Scientist: A tyrosine stands out among the glycines and aliphatic side chains of this helical site. The target is an L7Ae/L30e/S12e/Gadd45 family ribosomal protein from Xylanivirga thermophila.

Target sequence: MQTAKAKNNFFNILGICYGAGKMTTGSFAVERSIRKQKANLVIISKEASANTIKKFSNMCENRNINYIIIGDKLELGRAIGKEEQTILSIMDNNFIRLLLKEIEFLDTGVSSEWLK

Starting 94-residue minibinder: DDEEEREELITLFELLLIAMGFVLNELKRNDDDDDDDYRRAKRRLRRYKKDAKKHLKAFKRSGDSSDSSIKKAYKALQRLIREFWKVAKKLRDR

Predicted complex (target, then binder):
């Protein structure tokens, strides 16, 4: 119940980011943005296949790009007006700062990998 | 808790206004070549920006942190975000 408001804030920020043109969506475009060092955060759905998670996490780690695994495909899709979304990237550090703040709200008892 | 949520809501409205302003500023460079549909989309975005500003001003002025005030403001914010990315995407896909 309490996490529902923080979860809504995370997805609201995603929608604003998408509208502002500071987001890349889909495997092909996100892979390209990683390779070109334009992505500063990559978001992978919890429902992505193990192979997809491994591919993009390795690409990000090799290039010192932060990534998080969060949200269902439907939740990510709805935030940006699509049916589903598996993977997206964000290049604007102001949006990233706000998104990560909301993640601390959602996952206070969760993995230390992206909570400091 | 309710005051923290109110402050987050204010931040989201301000972020939305900044994002809308950024998109509108990019579009100014092409005013002379715009067709009617493009001009209509620009006007719609300007209207949404005014609407978001009105909501933010009213919410700030009230000082109200009640659950019902916050819920109402979140509903307005979510609607405006959806209208924003629909129009902004259309304008950028040119």
């Amino acid at each position: 119940m309490q996490t529902a408001k923080a979860k809504n804030n995370f997805f609201n920020i995603l929608g604003i980011c998408y509208g502002a043109g500071k987001m890349t969506t889909g495997s092909f475009a996100v892979e390209r943005s990683i390779r070109k060092q334009k992505a500063n955060l990559v978001i992978i759905s919890k429902e992505a296949s193990a192979n997809t998670i491994k591919k993009f996490s390795n690409m990000c780690e090799n290039r010192n790009i932060n990534y998080i695994i969060i949200g269902d495909k439907l939740e990510l899709g709805r935030a940006i007006g699509k049916e589903e979304q598996t993977i997206l990237s964000i290049m604007d550090n102001n949006f990233i700062r706000l998104l990560l703040k909301e993640i601390e709200f959602l996952d206070t008892g969760v993995s230390s990998e992206w909570l400091k | 808790d309710d005051e923290e949520e109110r402050e987050e809501l204010i931040t989201l409205f301000e972020l939305l206004l900044i994002a809308m302003g950024f998109v509108l500023n990019e579009l100014k460079r092409n005013d002379d070549d715009d067709d009617d549909d493009y001009r209509r989309a620009k006007r719609r975005l300007r209207r949404y920006k005014k609407d978001a500003k009105k909501h933010l001003k009213a919410f700030k002025r009230s000082g109200d942190s009640s659950d019902s005030s916050i819920k109402k403001a979140y509903k307005a914010l979510q609607r405006l975000i959806r209208e924003f990315w629909k129009v902004a995407k259309k304008l950028r896909d040119r």

Colleague: That is the target's Y18, and the binder meets the site with its first and third helices. All structures and binding changes here are computed predictions, not observations.

Scientist: Can the binder mutant L12A+R92M out-bind the starting design?

Colleague: No, it is predicted to fall far short. Binder L12 rests against target N9 and I13, while binder R92 hydrogen-bonds to the backbone of target Y18 and G19. Alanine shortens the first contact, methionine cannot replace those bonds, and no reliable pose emerges. Either mutation could be responsible.

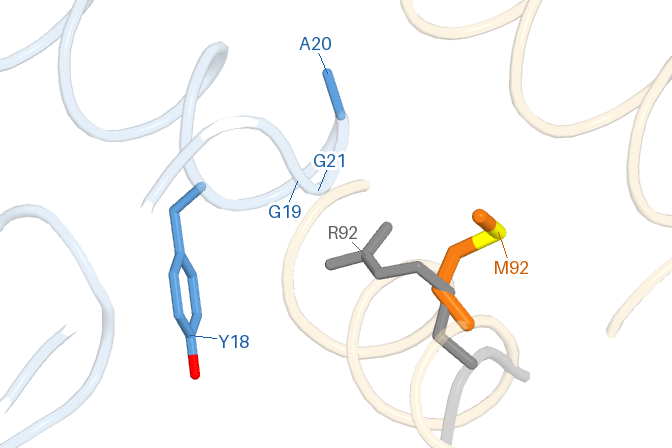
R92M overlaid on the earlier pose near target Y18, G19, A20 and G21, with the old side chain gray, the new orange and target residues blue. Throughout, dashed lines are the polar contacts of just the one model drawn; the text follows the consensus of the predictions, so the two can differ.

Scientist: A88V: good idea or bad idea for binding?

Colleague: Bad idea; predicted binding drops. Binder A88 sits against target G19, whereas valine only grazes it. Contacts shift nearby, with binder F84 losing target I16 and A20. The branched side chain probably holds the helix away from this flat spot.

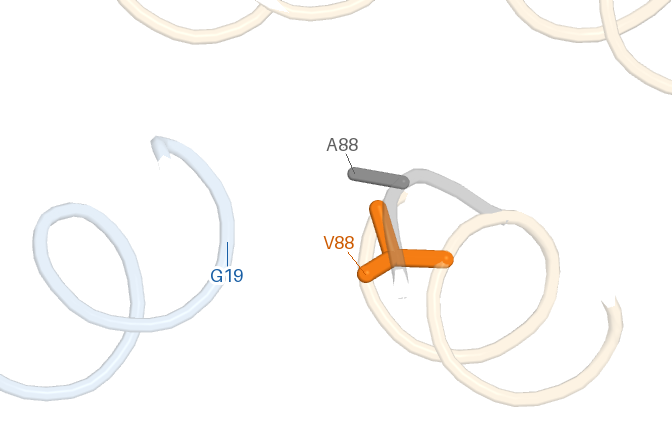
A88V beside target G19.

Scientist: Predict the direction in which E8I+F84W shifts affinity.

Colleague: Sharply downward in the model, with no trustworthy pose. Binder E8 hydrogen-bonds to target N9, and F84 covers target I16, G19 and A20. Isoleucine removes a charge close to the like-charged target E102, but sacrifices that bond, and tryptophan may be too bulky. Their effects cannot be separated.

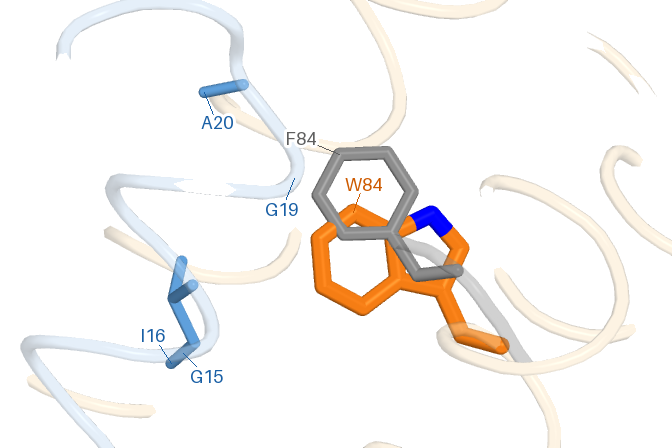
F84W with target G15, I16, G19 and A20.

Scientist: Can L15F+D67E beat the starting design?

Colleague: No, it is expected to bind less well. Binder L15 fits among target I13, I16, F95 and L98. Phenylalanine keeps the last two but exchanges the isoleucines for target N94, suggesting a poorer fit. Binder position 67 merely loses a faint contact with target K5.

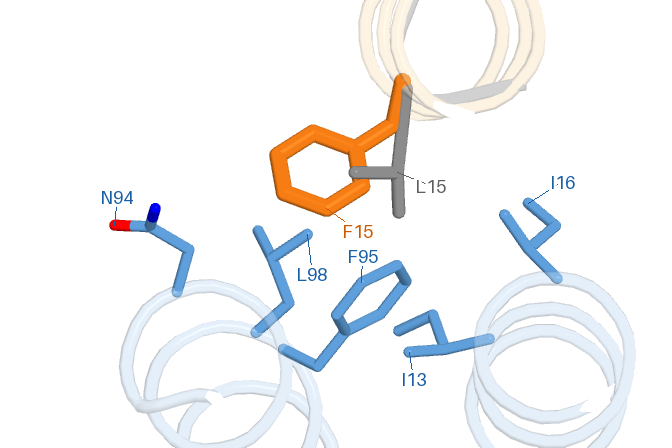
L15F among target I13, I16, N94, F95 and L98.

Scientist: Is I81N+R92L a good idea?

Colleague: A bad one; computed binding plunges and the pose becomes uncertain. Binder I81 lies across target N12, G15 and I16, a largely nonpolar surface that probably suits asparagine poorly. Leucine also lacks R92's ability to bond to the target backbone, so both are suspects.

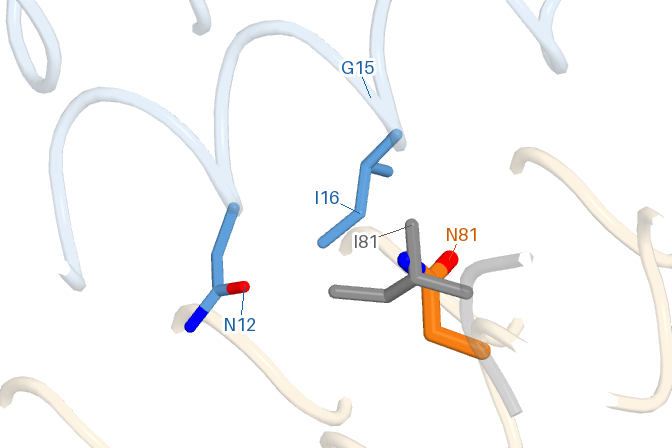
I81N with target N12, G15 and I16.

Scientist: Which way does A88G move affinity?

Colleague: Neither way; predicted affinity is about unchanged. Glycine loosens the contact with target G19 without apparent cost. Together with the valine result, that suggests staying small matters more than the contact itself. The starting design remains the current lead.

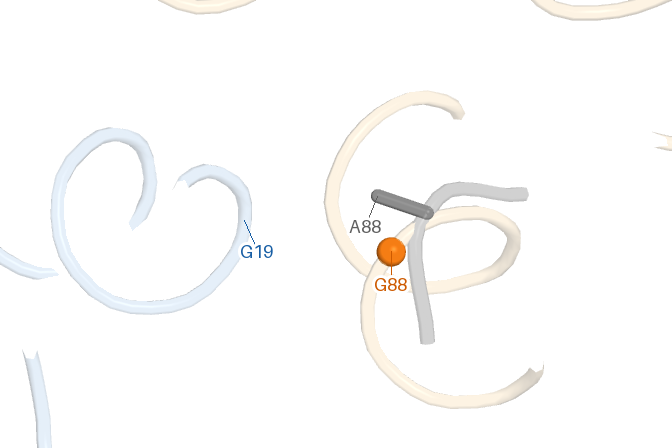
A88G next to target G19.

Scientist: Can K89R out-bind the current lead?

Colleague: Yes, by a wide predicted margin. Binder K89 hardly reaches target Y18, but arginine settles against it. Its flat, charged guanidinium group pairs well with aromatic rings, which plausibly explains the gain. This mutant becomes the current lead.

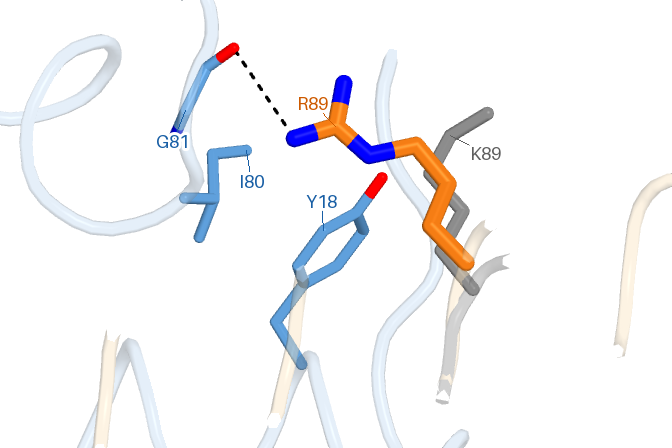
K89R with target Y18, I80 and G81.

Scientist: E5R+L77R: good or bad for binding?

Colleague: Bad; modelled binding falls steeply, leaving no dependable pose. Binder E5 forms a salt bridge with target K5, and arginine would turn that attraction into repulsion. The other mutation adds a long, charged side chain where binder L77 just brushes target N12. Either could hurt.

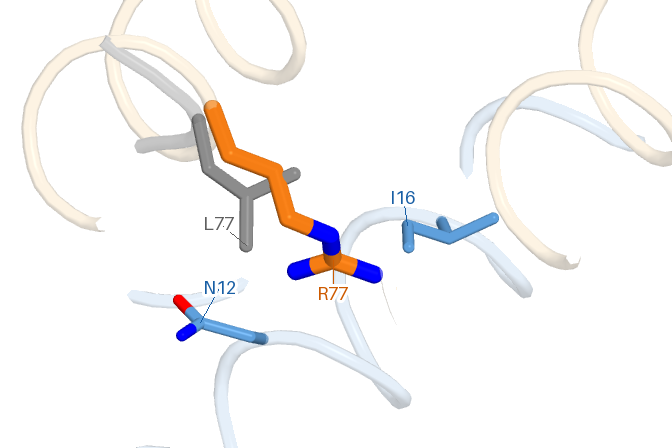
L77R overlaid on the earlier pose beside target N12 and I16.

Scientist: Where do you expect A19N+F84I to send affinity?

Colleague: Far downward, by prediction, and the binder cannot be placed with confidence. Binder A19 lightly touches target I16 and A20, so asparagine brings a larger polar group to a greasy patch. Isoleucine may also fail to cover that patch as the F84 ring does.

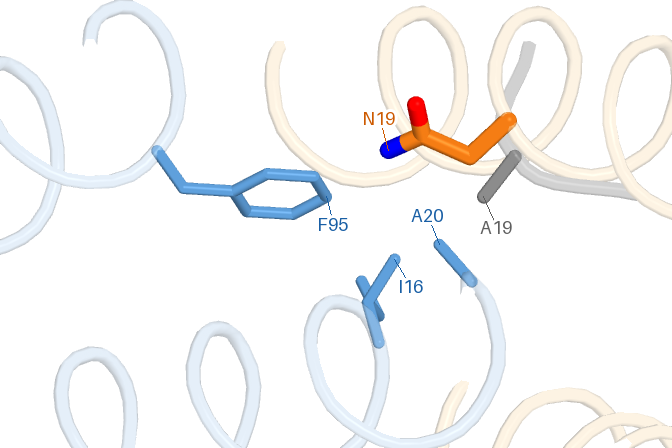
A19N overlaid on the earlier pose near target I16, A20 and F95.

Scientist: Can R82Q+W85V outdo the current lead?

Colleague: Yes, it is predicted to bind better. Binder R82 has no lasting contact, whereas glutamine hydrogen-bonds to the backbone of target R78. Valine keeps W85's packing against target G15, Y18 and I80, while giving up target G81 and a backbone bond to A79. Binder F84 also loses target A20. The new bond may outweigh those losses, but neither mutation is isolated. Both join K89R in the current lead.

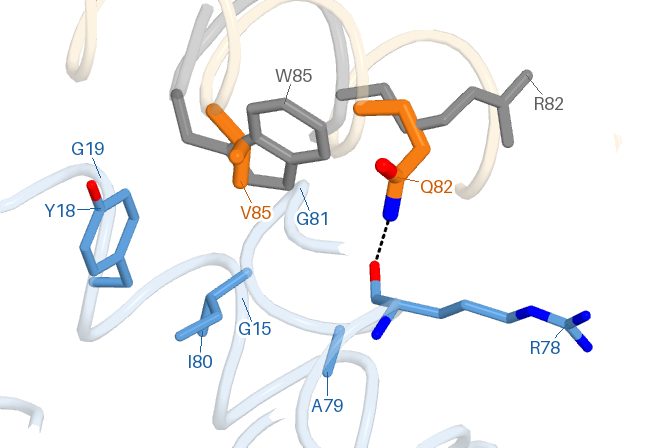
W85V and R82Q with target G15, Y18, G19, R78, A79, I80 and G81.

Scientist: Would L16V be a good idea?

Colleague: No; computed binding weakens. Both side chains touch target I16, but with valine, binder L15 loses target I13 and binder V23 loses target A20. The shorter, branched residue seems to disturb how the first helix sits.

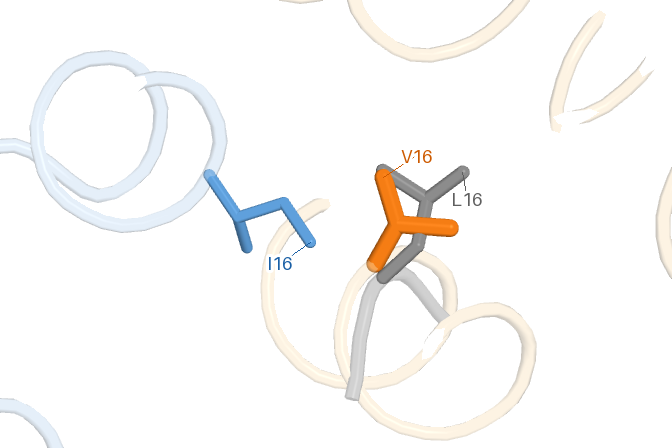
L16V against target I16.

Scientist: Predict the affinity shift for L17H+R61K.

Colleague: Essentially none is expected. Neither binder position touches the target consistently, before or after. Elsewhere, binder R89 gains contacts with target I80 and G81 and binder L15 loses target I13, with no net benefit. The current lead stays.

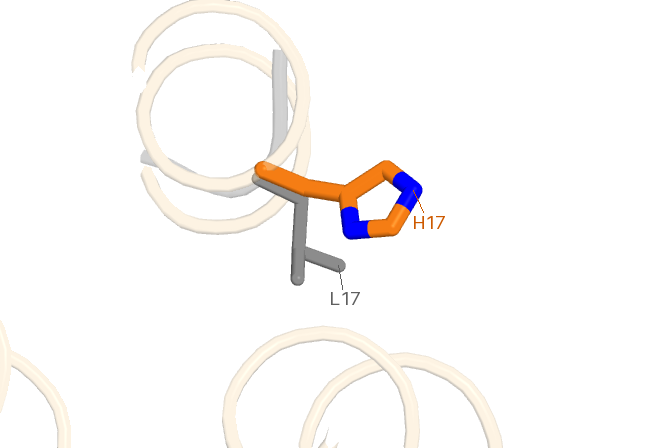
L17H, with no target residue near enough to draw.

Scientist: Can K53G+I81V bind more tightly than the current lead?

Colleague: No, the prediction is a tie. Binder position 53 makes no steady contact either way. Valine at 81 loses target N12 but retains G15 and I16, suggesting that this nonpolar packing is the important part.

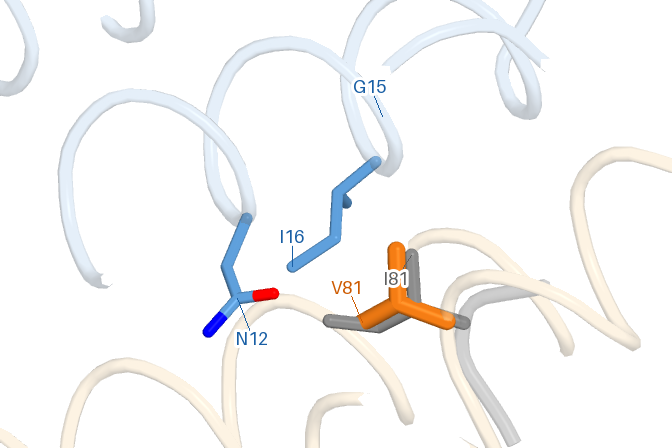
I81V with target N12, G15 and I16.

Scientist: E26K+S68K: good idea or bad?

Colleague: Neither, really; predicted binding holds steady. Neither the old nor the new binder residues engage the target, which probably explains why the added positive charge matters so little.

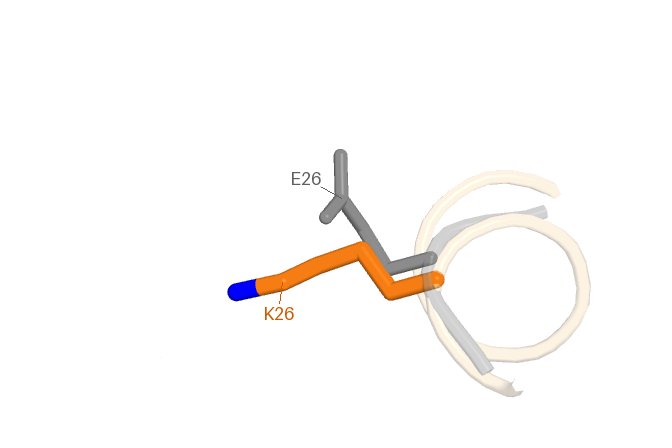
E26K, with no target residue within drawing range.

Scientist: In which direction does K71A push affinity?

Colleague: Neither; it is modelled as roughly level. Binder position 71 has no stable target contact as lysine or alanine. Binder E8 gains some packing against target N9, without evident benefit.

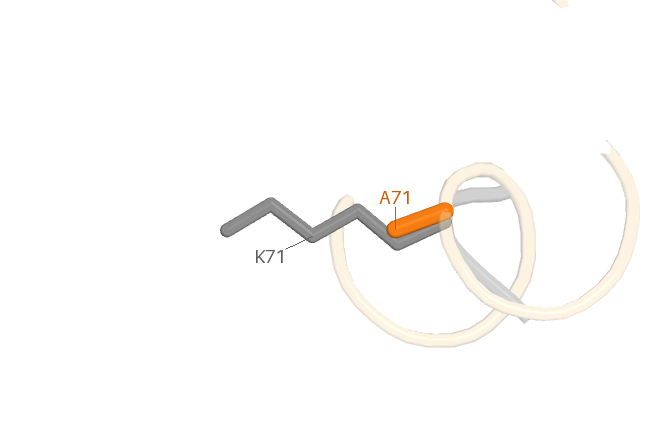
K71A, with no target residue close enough to show.

Scientist: Can L12A alone out-bind the current lead?

Colleague: No, its predicted binding is weaker. Alanine only skims target N9 and I16, where leucine packs against N9 and I13. Binder E8 and Y74 both lose their hydrogen bonds to target N9, and binder V23 loses target A20. Leucine apparently helps position its neighbors too.

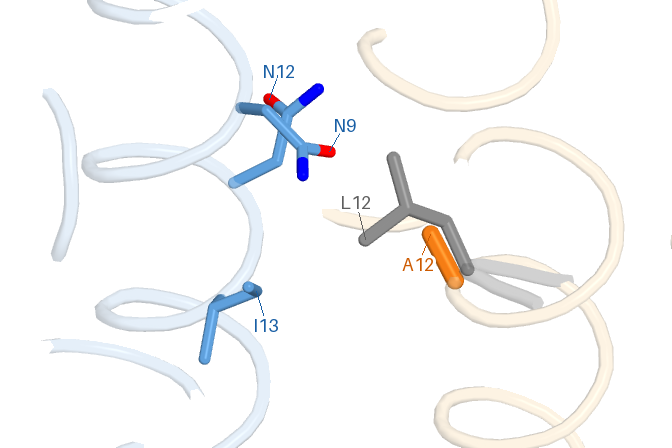
L12A near target N9, N12 and I13.

Scientist: Is L12F+I81R good or bad for binding?

Colleague: Bad; the model gives a large drop and no convincing pose. Phenylalanine may crowd the space binder L12 fills beside target N9 and I13. Arginine would place a bulky charge where binder I81 covers target G15 and I16. The blame cannot be assigned to just one.

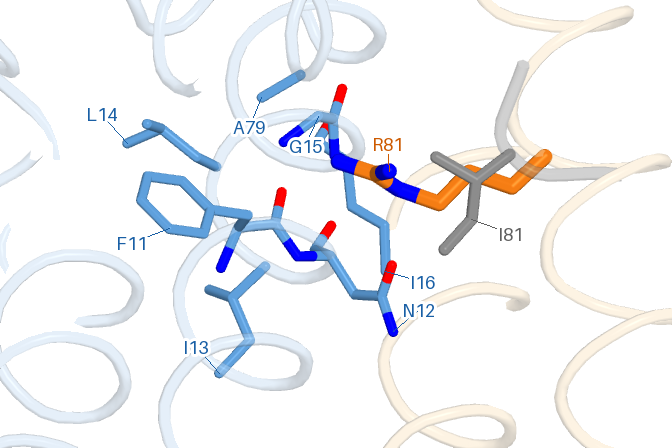
I81R overlaid on the earlier pose among target residues including N12, G15, I16 and A79.

Scientist: And which way does affinity go with L15F alone?

Colleague: Downward, according to the prediction. Phenylalanine touches target I16, F95 and L98 but loses leucine's contact with I13. The earlier phenylalanine mutant loses that contact too, suggesting this pocket prefers leucine's shape to a flat ring.

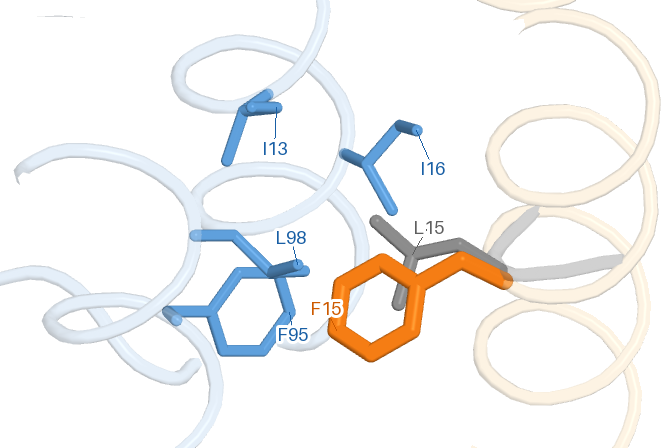
L15F with target I13, I16, F95 and L98.

Scientist: Which design comes out best overall?

Colleague: The one carrying R82Q+W85V+K89R, predicted to bind far better than the start, with a confidently modelled interface. In it, binder R89 both packs against target Y18 and hydrogen-bonds to the backbone of target G81.

Final sequence: DDEEEREELITLFELLLIAMGFVLNELKRNDDDDDDDYRRAKRRLRRYKKDAKKHLKAFKRSGDSSDSSIKKAYKALQRLIQEFVKVARKLRDR

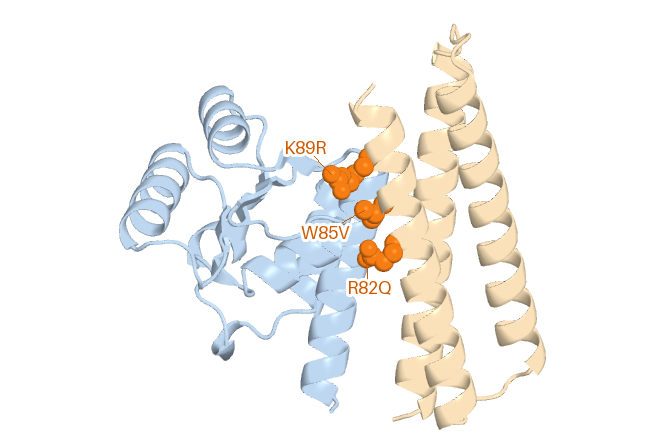
The final complex, with the target pale blue, the binder pale orange and the side chains that differ from the start as orange spheres.

Scientist: So what does this target want from a binder?

Colleague: The predictions favor a closely fitted nonpolar center. That means leucines at binder positions 12, 15 and 16 against target I13, I16, F95 and L98, isoleucine or valine at 81 over target G15 and I16, and alanine or glycine at 88 facing target G19. Binder F84 covers target I16 and G19, though it is only ever changed alongside another residue.

Around that center, they most clearly favor arginine at binder position 89 against target Y18, with Q82 and V85 supported as a pair. The best model also keeps binder R92 bonded to the target backbone, binder E5 paired with target K5, and binder E8 and Y74 bonded to target N9.

They argue against shortening binder L12 or L16, putting phenylalanine at 15, or enlarging A88. Polar or charged replacements at binder 19 and 81 also look risky, though that evidence comes from double mutants. Mutations at positions that stay clear of the target bring no predicted gain.